The binder covers a helical face of a bacterial ferritin-like domain-containing protein, a surface of aliphatic and aromatic side chains bordered by charged ones. It is a 64-residue minibinder that lays two helices across this face. All the structures and outcomes here are computed, and none has been measured.

Target: MSPPNKEQSIMGKTKGPERAQEMVDVLKRWQSLERQAMSDTAEIIEETKSPLVTIIMEIIRHDSLMHHRVQQFLIDTLTTTNVAVSRDDVATIWEKIEAHDKVEKQTIEMAKELREKAWSPIHKQLLDYLFTDESKHDSLLVQLDEVKKGMSQASGG

Starting binder: QLSIAEMFSLMGSEMQGMKDFLIRLLLEMAEDAYEDYKKTGDDEYYDKYLFYLFLARFFKEFIQ

Backbone model:
């Protein structure tokens, strides 16, 4: 093991490539489950006569598609030498991002108002979903702003 | 015929394991980038650190 120990130490120092490959393998397996979810929900939508089942399955199908796209983005960053979002990329479009965040805050307030006035448990659940989903969008934009600010505040920060 | 709740439980359990694994690796990548930043002073590594932290937080908080 002594000669292999030197090689194992070298592999430990290069575990970035092994780690990236492990992530790609997991992401591709996860994408397969998301594709299965898209197919399964589409099948249920075709078979059901319930508008409630339909809208719940559409929500899941849409989320599965978006999860698959996020996973592909990460695979691409691990396999194509693309770097993380650059300082110029974020700054260039930031005014548009801020304008959109105002819309997200408006829709959050609309969801709050409707949820307070909800008539039935099903309505409350669907409005809770909308409130949570819109709040999630706003939180994502806040986190993107934090990245932008961190990049702007200089390297030591 | 599976109920909606049973379908969610099966898919959620398997996906949660993969999510937790990826979060750990993203955090390791962030830590490595920050160490490289400390060694080199190169802003590219600091930007990678912020990006990997963003992704880890994104998976933790927004991918269910």

Each mutant is made from the parent, the best design so far.

## Mutant 1: E28K+F62Q

E28K+F62Q on the binder leaves predicted binding about flat against the parent. K28 still touches target R19 but loses the salt bridge. Q62 gives up target S139 and Q143 while hydrogen bonding to the backbone of K136, which may compensate. Neither swap is kept.

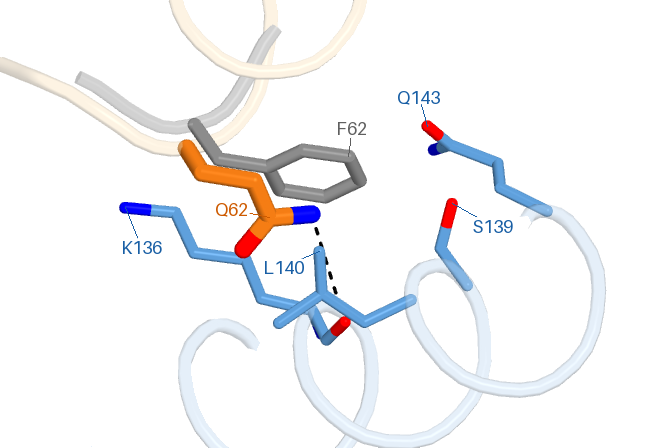
F62Q beside target K136, S139, L140 and Q143, with the old side chain gray, the new one orange and target residues blue. In every panel, a dashed line is a polar contact in that particular model; the text counts only contacts that most of the models share.

## Mutant 2: F51V

The F51V variant is predicted to associate less readily than the parent. The ring lies against target F73, A84 and V85, whereas valine only grazes V83 and M151. It is probably too short to fill this space, and F51 stays.

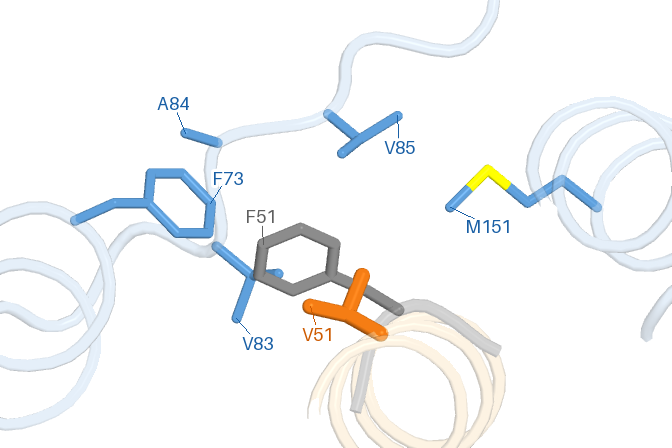
F51V with target F73, V83, A84, V85 and M151.

## Mutant 3: L25E

L25E, compared with the parent, produces tighter predicted binding. Glutamate keeps the leucine's packing against target R19 and M23 and adds a salt bridge to R19. An acid seems better matched to the neighbouring arginine, and this mutant becomes the parent.

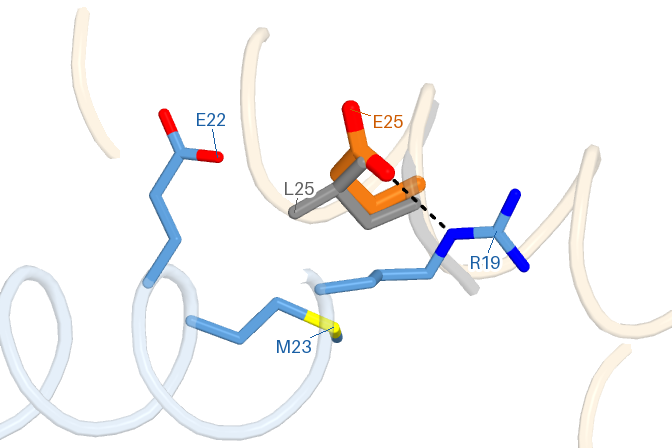
L25E with target R19, E22 and M23.

## Mutant 4: M18V+D43Q

M18V+D43Q sends predicted binding far below the parent's. M18 spans target V26, R29, W30 and L33, but the short, branched valine reaches only V26 and W30. Q43 keeps target A154 and loses the hydrogen bond to the S155 backbone. Either loss could be responsible, and both swaps are dropped.

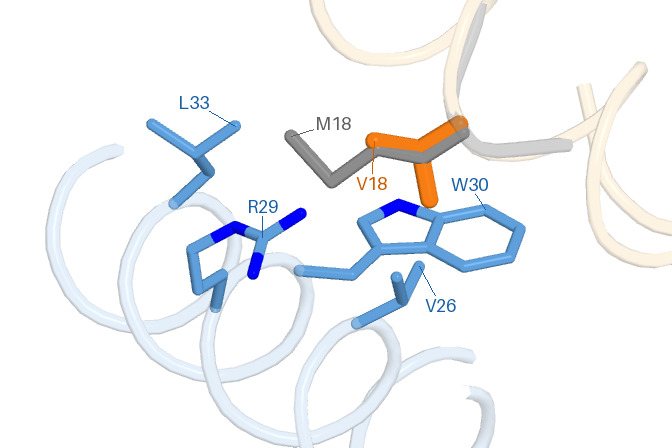
M18V with target V26, R29, W30 and L33.

## Mutant 5: M15K

The M15K variant is expected to associate about as readily as the parent, which stays. Lysine's aliphatic stem covers target W30 and L33 as methionine did, while its tip turns the contact with E34 into a salt bridge. The cost of desolvating those charges may cancel the gain.

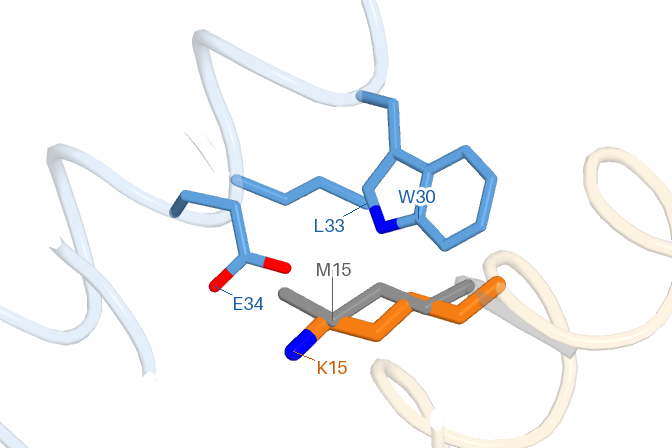
M15K with target W30, L33 and E34.

## Mutant 6: L22I+K48Q

L22I+K48Q gives tighter computed binding than the parent. Isoleucine meets the same target residues as leucine: M23, V26, L27 and W30. K48 has no lasting partner, while Q48 rests against the target's M11. The gain could come from a snugger branched side chain, the new contact or both. The pair is carried forward.

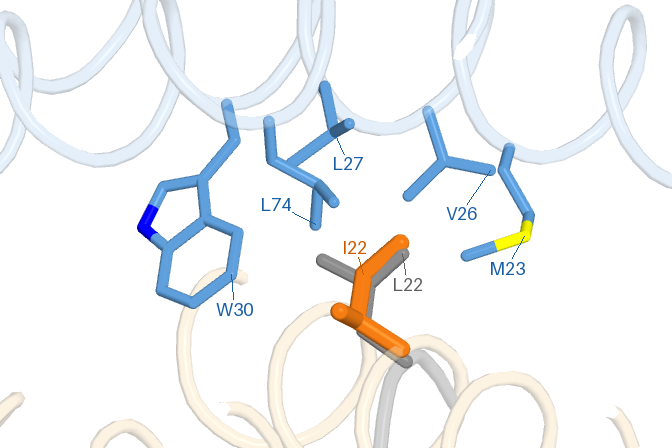
L22I with target M23, V26, L27, W30 and L74.

## Mutant 7: I63T

With I63T, predicted binding is down from the parent. From the binder's terminal loop, isoleucine touches target W30, H67 and V70. Threonine keeps only W30, and packing thins elsewhere, including between binder F51 and target F73. A small polar residue seems a poor fit here, so I63 remains.

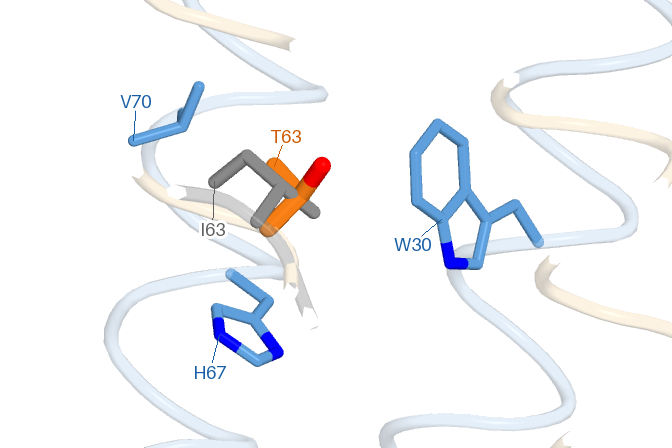
I63T with target W30, H67 and V70.

## Mutant 8: M7L+F54H

The M7L+F54H variant is modelled as associating less readily than the parent. L7 loses methionine's faint contact with target D40. H54 keeps target V147 but trades Q143 for E146, and binder E61 loses its hydrogen bond to Q143. The more polar ring is a plausible cause, though it isn't tested alone. Neither swap is kept.

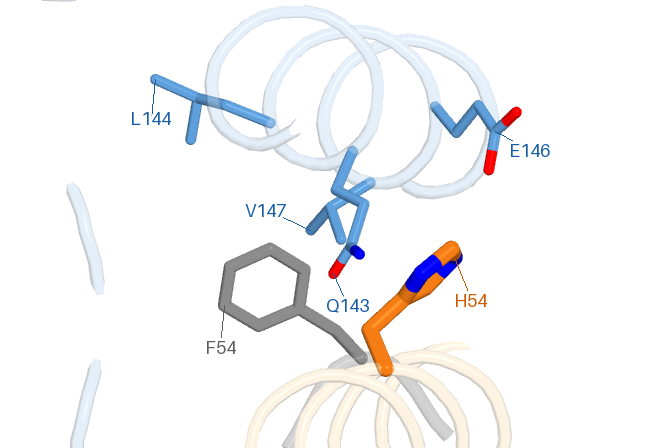
F54H with target Q143, L144, E146 and V147.

## Mutant 9: M7K+M15K

M7K+M15K produces predicted binding roughly equivalent to the parent's. K7 forms a salt bridge with target D40, and K15 another with E34, while binder F8 comes away from target T41. The new ion pairs bring no clear net gain, and the parent stands.

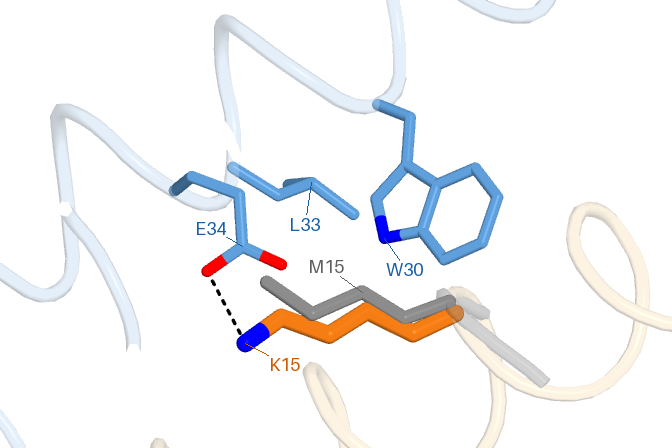
M15K beside target W30, L33 and E34.

## Mutant 10: M15K+I63M

M15K+I63M leaves computed binding about level with the parent. K15 again pairs with target E34, and M63 extends the isoleucine's contacts to target Q71. Binder F59 gains target L27, but binder I22 loses W30, so the changes may offset one another. The parent is unchanged.

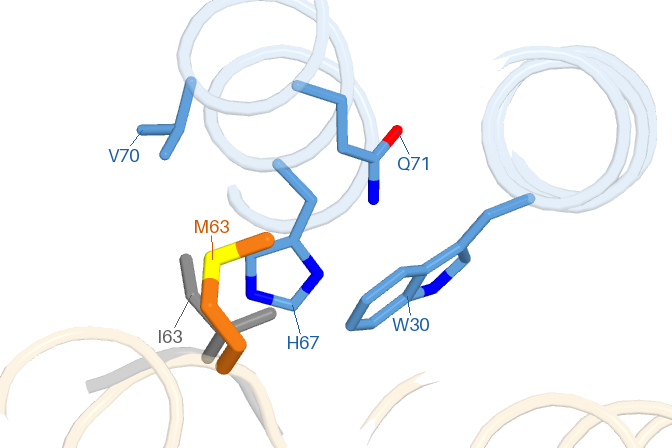
I63M with target W30, H67, V70 and Q71.

## Mutant 11: A33P+F58W

The A33P+F58W variant is predicted to associate less readily than the parent. W58 keeps target V70 and L140 and adds F73. Binder position 33 has no stable target contact either way, yet its neighbour D32 loses the salt bridge to target R19. Proline may distort the first helix, or the larger ring may crowd its site. Both are discarded.

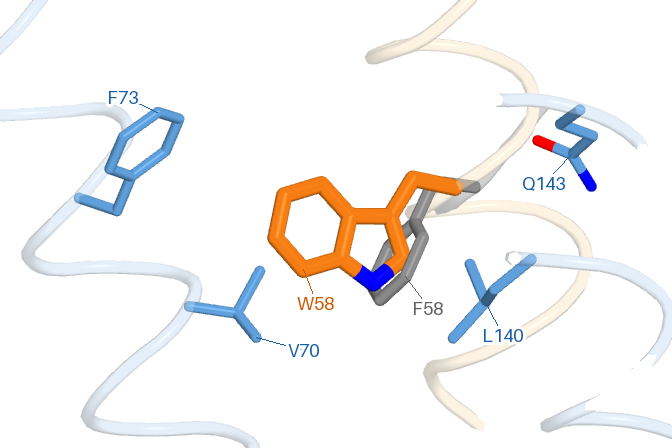
F58W with target V70, F73, L140 and Q143.

## Mutant 12: F62Y

F62Y yields much the same modelled binding as the parent and is not kept. The ring stays on target K136 and L140, and tyrosine adds hydrogen bonds to S139 and Q143. These may merely replace bonds to water, and binder R57 meanwhile loses its salt bridge to target E146.

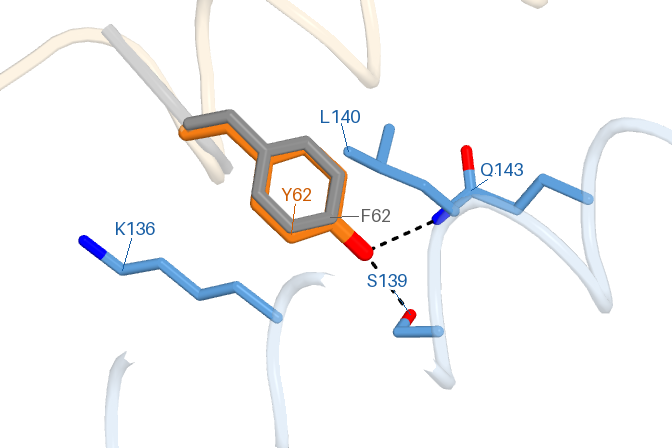
F62Y with target K136, S139, L140 and Q143.

## Mutant 13: D32E

With D32E, predicted binding is essentially flat against the parent. Either acid pairs with target R19, so the extra methylene seems to matter little, even though binder F54 picks up target L140. D32 stays.

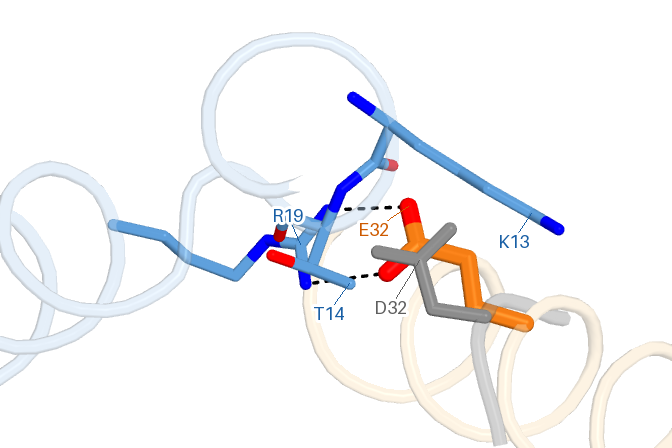
D32E with target K13, T14 and R19.

## Mutant 14: M11L+K19Y

The M11L+K19Y variant is expected to associate far less readily than the parent. Binder M11 lies against target Q36 and A37, while leucine only brushes L33 and A37. Y19 sits on target W30 as lysine did. Distant contacts shift too, with binder L26, D47 and E61 losing target L74, M151 and Q143 respectively. The binder may have reseated, though which swap drives this is unclear. Both are dropped.

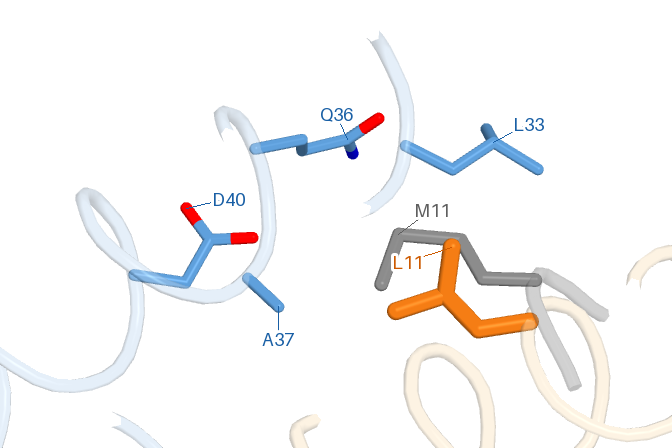
M11L with target L33, Q36, A37 and D40.

## Mutant 15: M7K+I63M

M7K+I63M, compared with the parent, produces tighter predicted binding. K7 turns a glancing contact with target D40 into packing and a salt bridge. M63 holds target W30, H67 and V70 and reaches Q71. Each swap made similar contacts alongside M15K without a gain, so the contacts don't explain why this pairing does better. It becomes the parent.

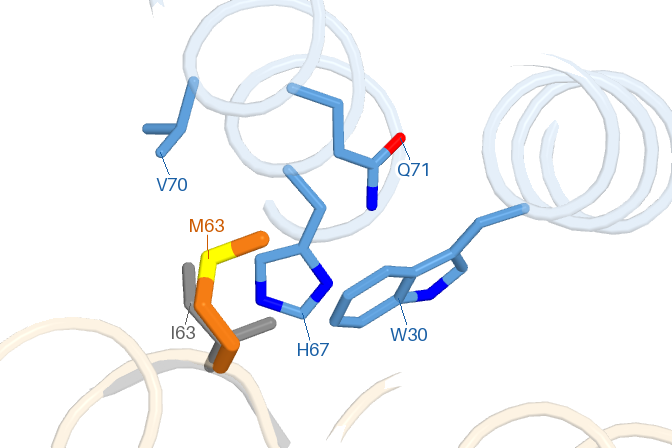
I63M beside target W30, H67, V70 and Q71.

## Mutant 16: E25R+R57P

E25R+R57P takes computed binding sharply down from the parent. R25 finds a salt bridge with target E22, but puts a positive charge beside R19, the glutamate's former partner. P57 loses the salt bridge to target E146, scarcely reaches Q143 and probably strains the second helix. Either swap could do the damage, and neither is kept.

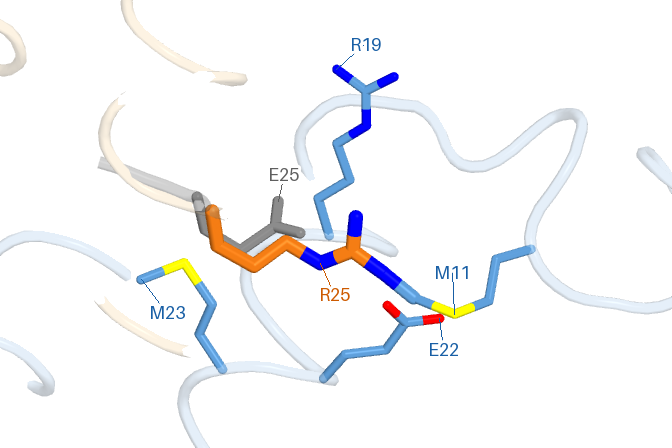
E25R with target M11, R19, E22 and M23.

## Mutant 17: F21R+F54L

The F21R+F54L variant is predicted to associate less readily than the parent. R21 pairs with target E22 and keeps V26 but loses M23. L54 holds target V147 without Q143, and the second helix also loses packing against target M151 and F73. The new ion pair apparently cannot make up for the lost packing, so both phenylalanines stay.

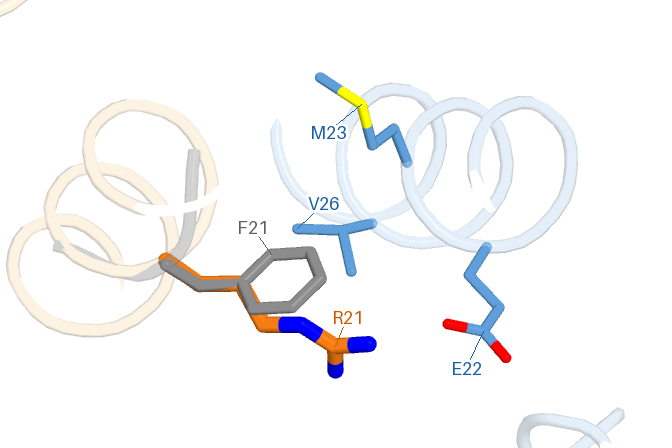
F21R with target E22, M23 and V26.

## Mutant 18: E25D+Y45K

E25D+Y45K gives predicted binding about equivalent to the parent's and is not adopted. D25 touches target R19 and M23 without the salt bridge and sits near the like-charged E22. Binder position 45 makes no lasting target contact before or after. This suggests that negative charge near R19 matters more than that particular bridge.

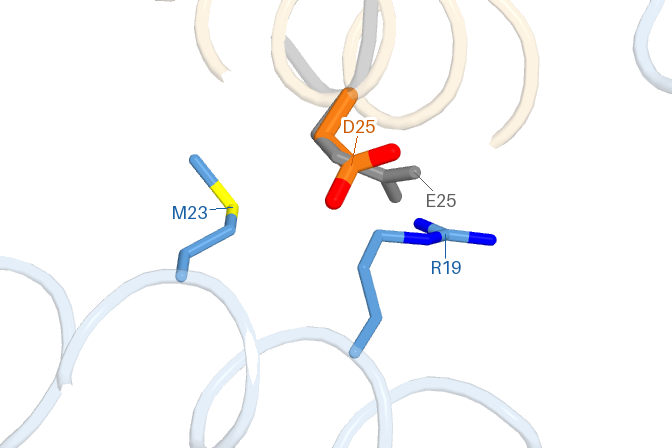
E25D with target R19 and M23.

## The resulting design

The best design is mutant 15, which carries M7K+L22I+L25E+K48Q+I63M. It is predicted to bind far better than the starting binder, and its interface is modelled with confidence.

Final binder: QLSIAEKFSLMGSEMQGMKDFIIRELLEMAEDAYEDYKKTGDDEYYDQYLFYLFLARFFKEFMQ

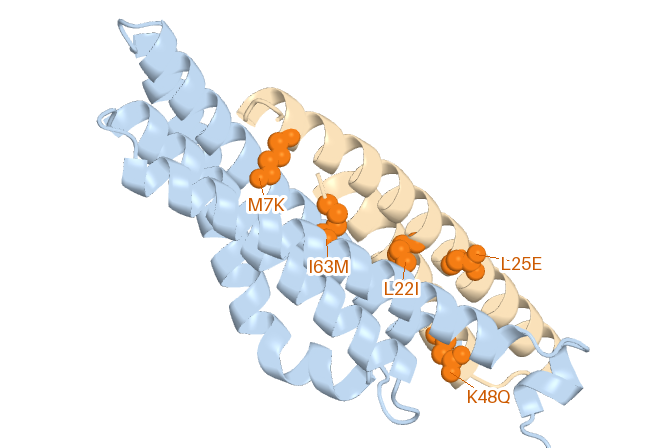
The whole final complex, with the target pale blue, the binder pale orange and side chains that differ from the start as orange spheres.

The predictions favor a hydrophobic core with enough reach. On the binder's first helix, M11, M18, F21 and I22 cover the target from M23 to A37, around W30. On the second, F51, F54, F58 and F59 lay rings against target F73, V147, L140 and V70. Binder position 63 suits a sizeable nonpolar residue, either isoleucine or methionine.

At the edges, the models favor an acid at binder position 25, near target R19. Lysine at 7, facing target D40, helps in company with M63, and glutamine at 48 comes with I22 as a favorable pair. Binder positions 15, 32 and 62 tolerate the alternatives tried, and an extra salt bridge or hydrogen bond does not reliably improve predicted binding.

The clearest things to avoid are a small residue at binder position 51 and a small polar one at 63. Paired swaps also argue, less directly, against shortening M11 or M18, replacing F21 or F54, putting a positive charge at 25, or placing proline in either helix.